Minibinder replacements against phasin

The target was the polyhydroxyalkanoate synthesis regulator phasin from Bacillaceae.

Target sequence: MRDRLKKGLALGIGLAVASKEQIEKTVEELVKKGELSQQESKEYMNELWKKAEETKGELDAKLQEKIKHVLADLNVATKDEVQVLEQRIRDLEAKLSKQD

Starting binder: SKSRKEKLKELLEKLPPLLIEAIKAIAFFNDILDDLQRAASSGSSSSEIEKLADKADDALDDAFEKHEDIEKVGNKILNN

The predicted pose of the binder on its target:
């Protein structure tokens, strides 16, 4: 169970990052091909994040809170923030090992 | 018929709703993980914990499918 929870938390975070990165890479490649300008790329990504923020208001309050955290992680995710999330996962696993 | 630029914009318009669906699926998965952590902390039975773990697995599979949808459209954009 504890090992499964750790893998689940890591996979959930990894899926969010991977999904964002897939879109970023797609848009970056279009800029390299000359099919989007750098400015068009920036505007597209800004509109993407705006739509994601607007969608929070369409859901029930509990799910809105969880989406807010996912969006915050995606919007400002850095190596340091990923390390913080990894530490929180380790802390949760330590609690489960105590079986409290 | 539609120009390449117009076809590209139509495909790009598919990505925002797909990302939103992936974010929703991941948020739902995270909510189940919180339930699981609370159940373990409160001393719930192993049967109840296993039921929640199975629910988390199903939610994670759904989140994977949403990510794969994004990958598929992204590849279509780049390979067109």
């Amino acid at each position: 169970m504890r090992d499964r929870l750790k893998k689940g938390l890591a996979l959930g975070i990894g899926l969010a990052v991977a999904s964002k990165e897939q879109i970023e890479k797609t848009v970056e490649e279009l800029v390299k091909k000359g099919e989007l300008s750098q400015q068009e790329s920036k505007e597209y990504m800004n509109e993407l994040w705006k739509k994601a923020e607007e969608t929070k208001g369409e859901l029930d309050a509990k799910l809105q809170e969880k989406i807010k955290h996912v969006l915050a992680d995606l919007n400002v995710a850095t190596k340091d923030e990923v390390q913080v999330l990894e530490q929180r996962i380790r802390d949760l696993e330590a609690k489960l090992s105590k079986q409290d | 018929s539609k120009s390449r630029k117009e076809k590209l914009k139509e495909l790009l318009e598919k990505l925002p709703p797909l990302l939103i669906e992936a974010i929703k699926a991941i948020a739902f998965f995270n909510d189940i993980l919180d339930d699981l952590q609370r159940a373990a902390s409160s001393g719930s039975s192993s049967s109840e914990i296993e039921k929640l773990a199975d629910k988390a697995d199903d939610a994670l599979d759904d989140a994977f499918e949403k990510h794969e949808d994004i990958e598929k459209v992204g590849n279509k954009i780049l390979n067109n």

All structures were computed, and every reported effect rested on a model's assessment of the interface, not on a measurement.

The first mutant was L12P+L15F+D34Y+L36I. Binder Leu12 had rested on target Leu30 and Tyr44, Leu15 on Ile23, and Leu36 on Met1 and Leu5, while Asp34 paired with Lys66. The predicted effect on binding, judged against the starting design, was a large reduction. No reliable complex emerged. Proline may have disrupted the first helix, although the four replacements could not be separated.

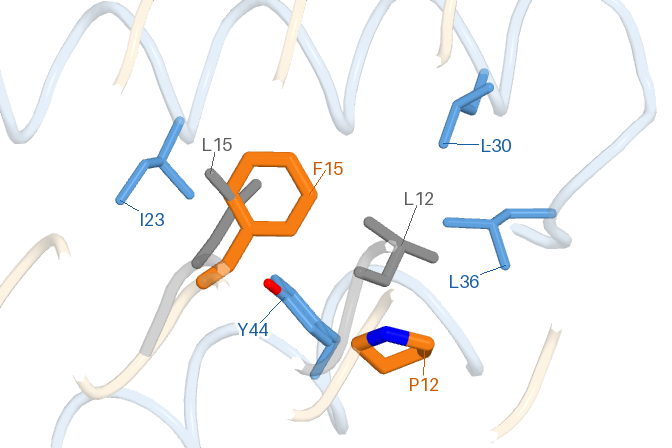
L12P and L15F near target Ile23, Leu30 and Tyr44, with old side chains gray, new ones orange and target residues blue. These views use one predicted model apiece and draw its polar contacts as dashes; the discussion ignores those that don't recur across predictions.

P16N+A63T replaced binder Pro16, which lay against target Tyr44 and Leu48, and Ala63, which grazed Leu15. The computed verdict was severe impairment. The model could not place the binder with confidence. Asparagine may have been too polar for that nonpolar patch, or threonine a poor fit in the second helix.

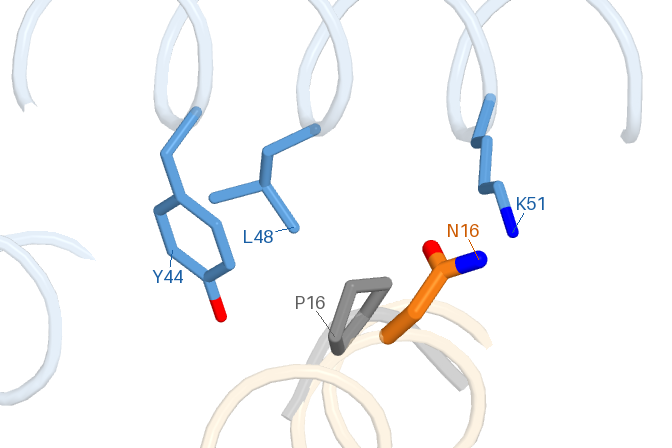
P16N near target Tyr44, Leu48 and Lys51.

In I20S+D34E+Q37L+A53L, binder Ile20 had contacted target Lys51, Ala52 and Thr55, Asp34 had paired with Lys66, and Gln37 and Ala53 had no stable partners. The set was predicted to make the design bind worse. Ser20 kept only a hydrogen bond to Thr55, Glu34 leaned on Lys66 without a salt bridge, and Leu53 reached target Arg4. Lost nonpolar packing at position 20 was a plausible cause.

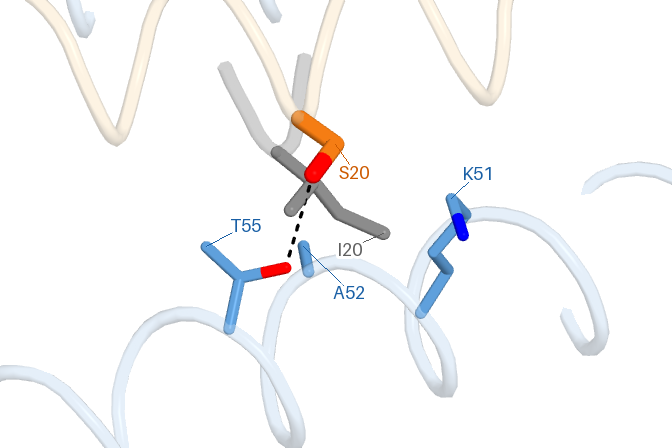
I20S near target Lys51, Ala52 and Thr55.

Q37D+A53S changed those same two unengaged binder positions. It raised modelled affinity and became the incumbent, the best design so far. Asp37 settled against target Leu5, Ser53 brushed Arg4, and binder Asp34 added packing on Lys66. An acidic side chain probably suited the target's arginine-rich N-terminus, though neither replacement was tested alone.

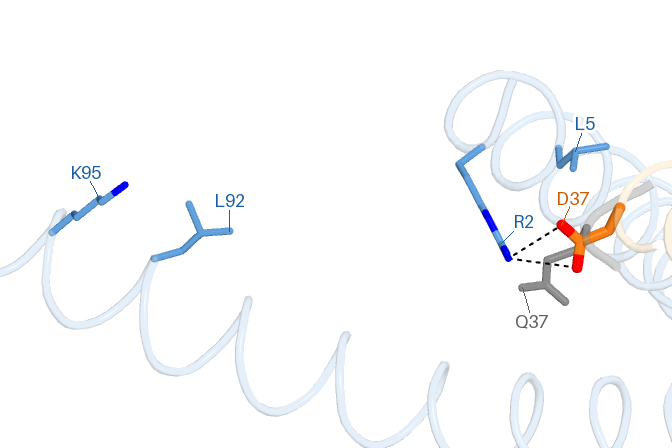
Q37D near target Arg2 and Leu5.

Next came N30D+D34E+D37F+G74T. Binder Asn30 had skimmed target Leu9, Lys66 and Val70, Asp34 had paired with Lys66, Asp37 had met Leu5, and Gly74 had grazed Thr26. The result was a predicted binder equivalent to the incumbent, which stayed. Asp30 and Glu34 both bridged to Lys66, Phe37 lay on Arg2 and Leu5, and Thr74 hydrogen-bonded to Gln22. Losses elsewhere, including binder Leu36 against target Leu5, may have offset these gains.

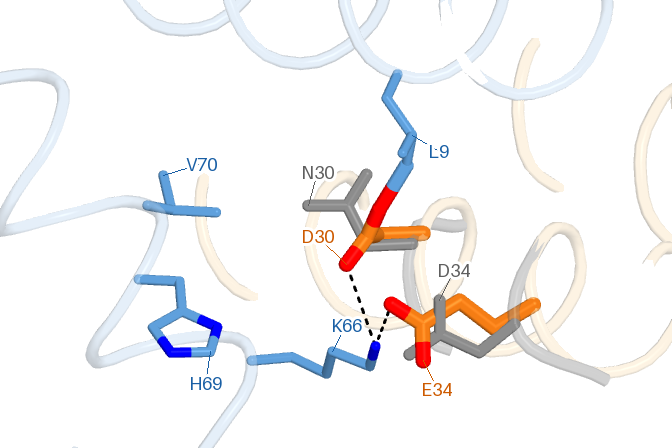
N30D and D34E near target Leu9, Lys66 and Val70.

I49E+I70L+E71Y altered the second helix, where binder Ile49 had brushed target Met1, Ile70 had covered Ser19, Gln22 and Ile23, and Glu71 had touched Gln22. This mutant was expected to bind far less avidly than the incumbent. Leu70 and Tyr71 kept the same partners and Glu49 had none. Binder Asp31 and Asp34 lost packing on target Lys66, but the contacts did not readily explain so large a drop.

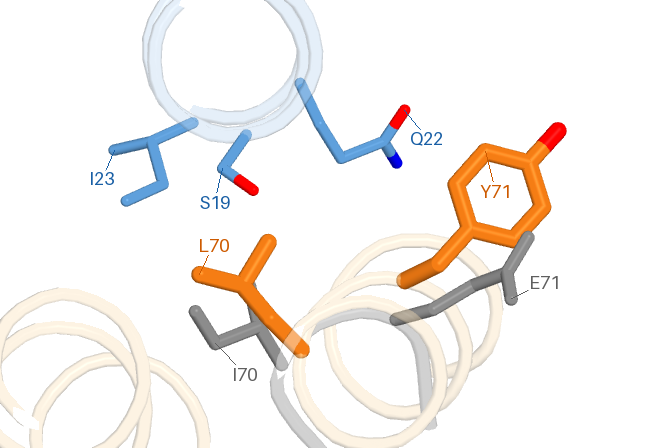
I70L and E71Y near target Ser19, Gln22 and Ile23.

In L12V+A63R+I70P+L78Y, binder Leu12 had contacted target Leu30, Leu36 and Tyr44, and Ala63 had grazed Leu15. Ile70 had covered Ser19, Gln22 and Ile23, and Leu78 had met Thr26, Glu29 and Lys33. The effect on computed binding was a steep reduction, with no trustworthy arrangement of the chains. Proline within the second helix was one likely culprit.

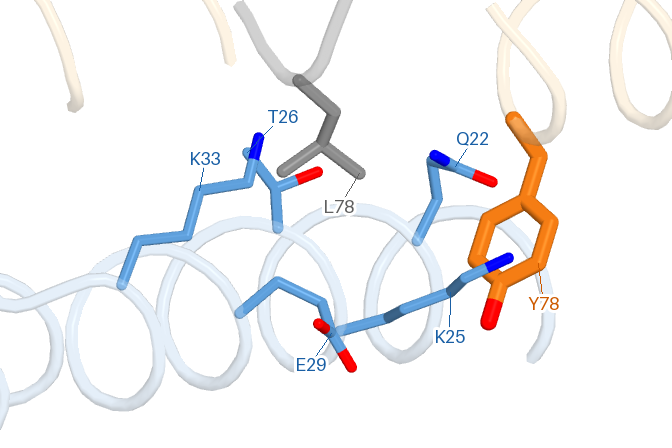
L78Y near target Thr26, Glu29 and Lys33.

A22G+L33Q+L36M+S53T replaced binder Leu33, which sat on target Gly8 and Leu9, and Leu36, which sat on Met1 and Leu5. Ala22 and Ser53 had only skimmed target Ser19 and Arg4. The predicted verdict was major impairment, and the binder's position was uncertain. Glutamine may have suited the nonpolar surface poorly, and glycine may have loosened the helix.

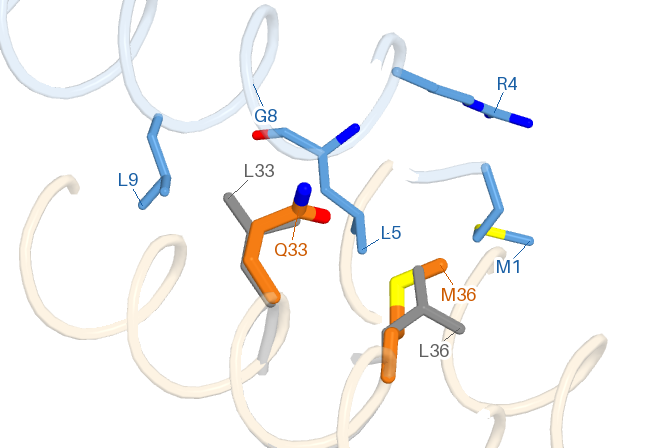
L33Q and L36M near target Met1, Leu5, Gly8 and Leu9.

L19H+L36H exchanged binder Leu19, nestled among target Ser19, Ile23 and Leu48, and Leu36, beside Met1 and Leu5. The pair made the design bind much worse in the model. No dependable complex was found. Both sites were largely hydrophobic, so burying a polar ring was probably costly.

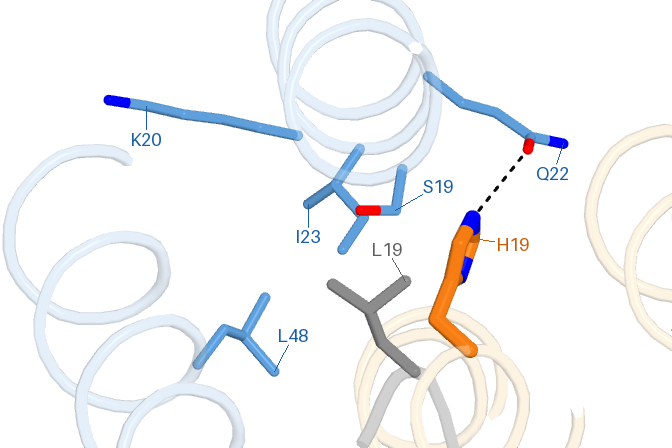
L19H near target Ser19, Ile23 and Leu48.

Before N30Y+D34I+L60E, binder Asn30 had only skimmed target Leu9, Lys66 and Val70, Asp34 had paired with Lys66, and Leu60 had brushed Leu11. The set raised predicted affinity and became the incumbent. Tyr30 lay over Leu9 and Gly12 and hydrogen-bonded to the backbone of Leu9 and Ile13. Ile34 met Lys66 and Ile67, while Glu60 touched Leu11 and bridged to target Arg4. The ring probably used the space left by the target's glycine, and the new packing and charge pair may together have outweighed the lost salt bridge.

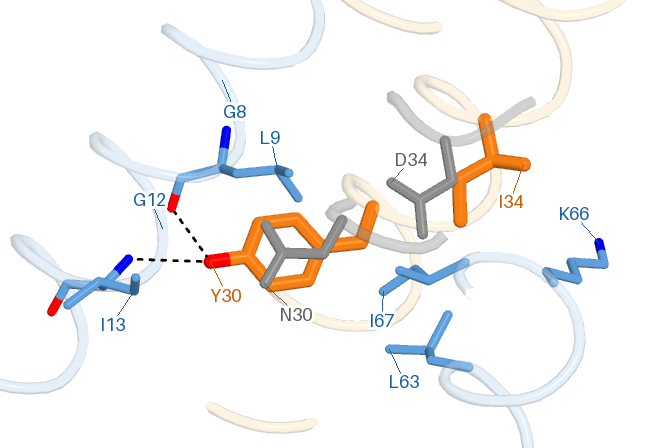
N30Y and D34I near target Leu9, Gly12, Ile13, Lys66 and Ile67.

P16G+A22L+D31S+A40K followed. Binder Pro16 had rested on target Tyr44 and Leu48, Asp31 had touched Leu63 and paired with Lys66, Ala40 had met Met1, and Ala22 had no regular partner. These replacements yielded a tighter predicted binder, which took over as incumbent. Gly16 made a backbone hydrogen bond to Tyr44, Ser31 hydrogen-bonded to Lys66, Leu22 grazed Leu15, Ala16 and Ser19, and Lys40 made no lasting contact. Binder Lys7 also gained target Leu30 and Glu35. Removing proline's ring may have let the helix reseat, but no single replacement could be credited.

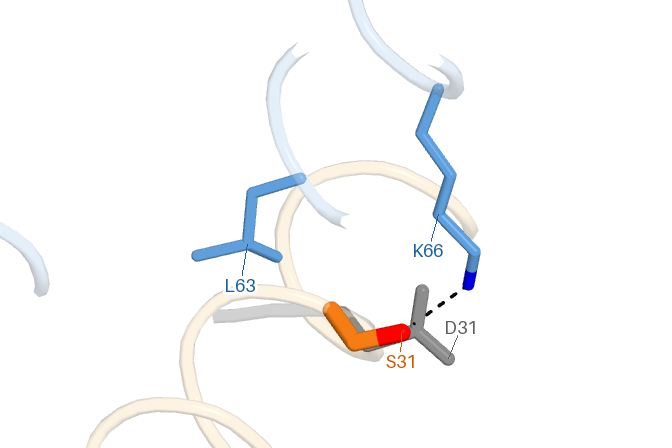
D31S near target Leu63 and Lys66.

In K7Y+L15I+L19T+F29Y, binder Lys7 had touched target Leu30 and paired with Glu35, and Leu15 had met Ile23 and Thr26. Leu19 had contacted Ile23, Leu48 and Trp49, and Phe29 had covered Arg4 and Gly8. The mutant was expected to bind much less avidly than the incumbent. The model settled on no convincing complex. Threonine was probably too short and polar for position 19, and the Glu35 salt bridge could no longer form from position 7.

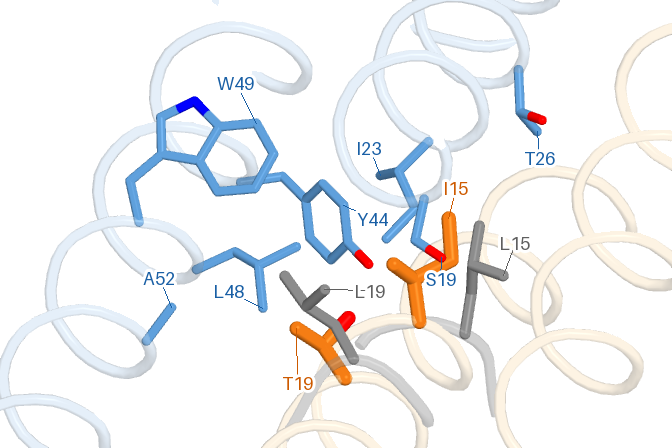
L19T and L15I near target Ile23, Thr26, Leu48 and Trp49.

K7L+L78F replaced that same binder lysine along with Leu78, which lay on target Thr26, Glu29 and Leu30 and hydrogen-bonded to Lys33. The modelled effect was a large reduction in binding. Leu7 touched target Leu30, Glu35 and Leu36 but lacked the salt bridge. Phe78 kept Glu29 and Lys33 but left Thr26 and Leu30. Either the missing charge or a ring too bulky for the site could have been responsible.

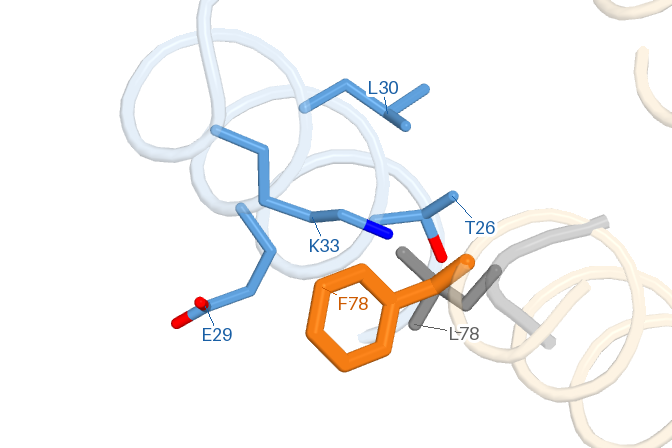
L78F near target Thr26, Glu29, Leu30 and Lys33.

In R4E+I26M+S41A+G74R, binder Arg4 had leaned on target Glu35 and Leu36, and Ile26 on Gly12 and Ala16, while Ser41 and Gly74 had brushed Arg2 and Thr26. The computed verdict was heavy impairment. Met26 kept both partners, Arg74 reached Gln22, and Glu4 and Ala41 had no consistent contacts. Binder Lys7 also lost Leu30 and Glu35. Placing a negative charge near target Glu35 may have pushed this end of the helix away.

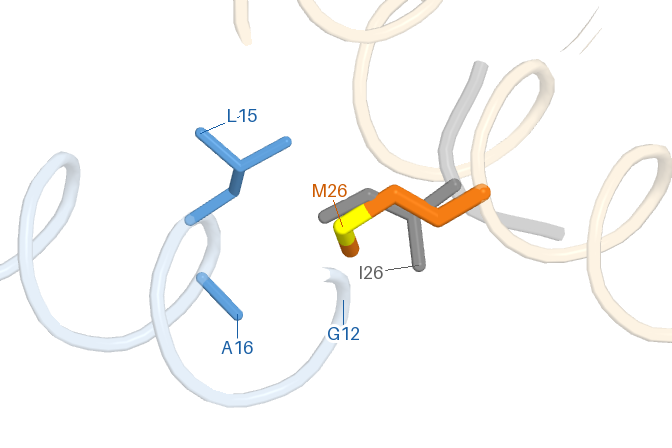
I26M near target Gly12, Leu15 and Ala16.

K9F+I23L+H67F changed binder Lys9, which had no steady partner, Ile23, which met target Ala52, Thr55 and Lys56, and His67, which lay on Leu15 and Ala18 and hydrogen-bonded to Ser19. The set made predicted binding far worse, and the complex could not be modelled confidently. Phenylalanine could not supply histidine's hydrogen bond, and leucine's different branching may have fitted poorly.

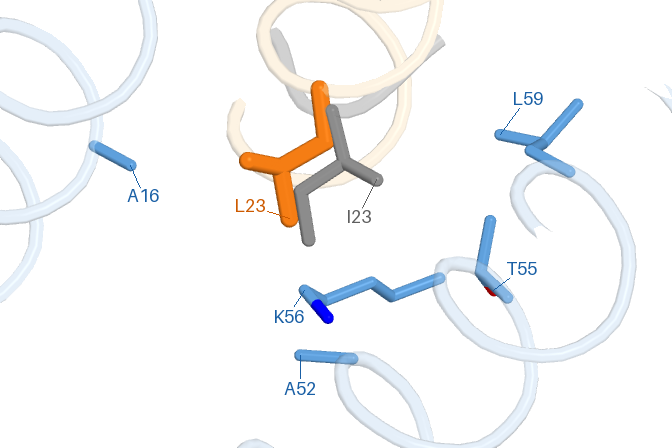
I23L near target Ala52, Thr55 and Lys56.

In G16Q+L19I+I20Y+A63I, binder Gly16 had hydrogen-bonded to target Tyr44, Leu19 had contacted Ile23, Leu48 and Trp49, Ile20 had met Lys51 and Ala52, and Ala63 had grazed Leu15. The set sharply lowered modelled affinity. Gln16 traded the Tyr44 bond for Leu48 and Lys51, Ile19 lost Trp49, Tyr20 touched only Thr55, and Ile63 reached Leu11 and Leu15. The added bulk may have shifted the first helix.

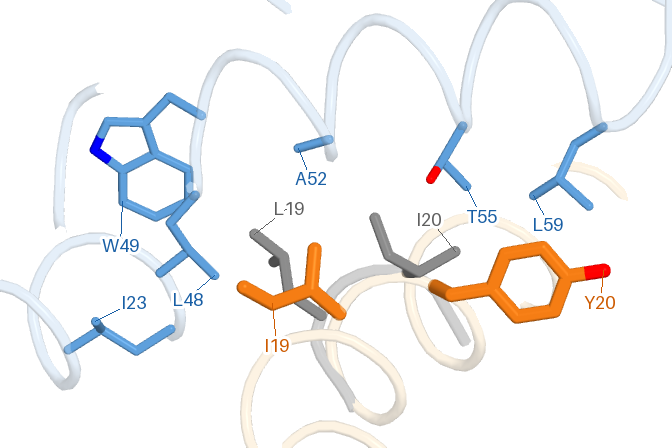
L19I and I20Y near target Ile23, Leu48, Trp49, Ala52 and Thr55.

The best design overall was the incumbent carrying P16G+A22L+N30Y+D31S+D34I+Q37D+A40K+A53S+L60E. It had a confidently modelled interface and was predicted to bind far better than the start.

Final binder: SKSRKEKLKELLEKLGPLLIELIKAIAFFYSILIDLDRAKSSGSSSSEIEKLSDKADDAEDDAFEKHEDIEKVGNKILNN

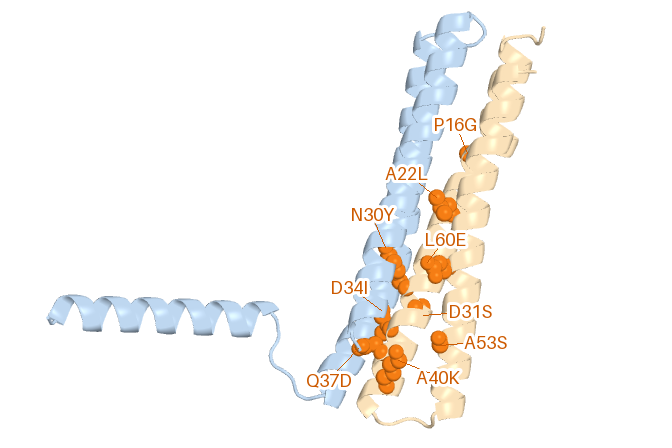
The whole final complex, with the target pale blue, the binder pale orange and side chains that differed from the start as orange spheres.

Replacements always came in groups, so preferences at single positions were inferences. The predictions favored a hydrophobic stripe along the binder's first helix: Leu11, Leu12, Leu15, Leu19, Ile20, Ile23, Ile26, Phe29, Leu33 and Ile34, with small Gly16 beside target Tyr44 and Tyr30 over target Gly12. The second helix added nonpolar Phe64, Ile70, Ile77 and Leu78, and His67 hydrogen-bonded to target Ser19. Around this core, the model favored acidic binder residues at 37, 57 and 60 facing target Arg2 and Arg4, basic ones at 4 and 7 facing Glu35, and Ser31 and Asp35 facing Lys66. The predictions argued against new prolines within the helices, polar residues at binder positions 19, 20, 33 and 36, anything larger than alanine at 63, and loss of the positive charges near target Glu35.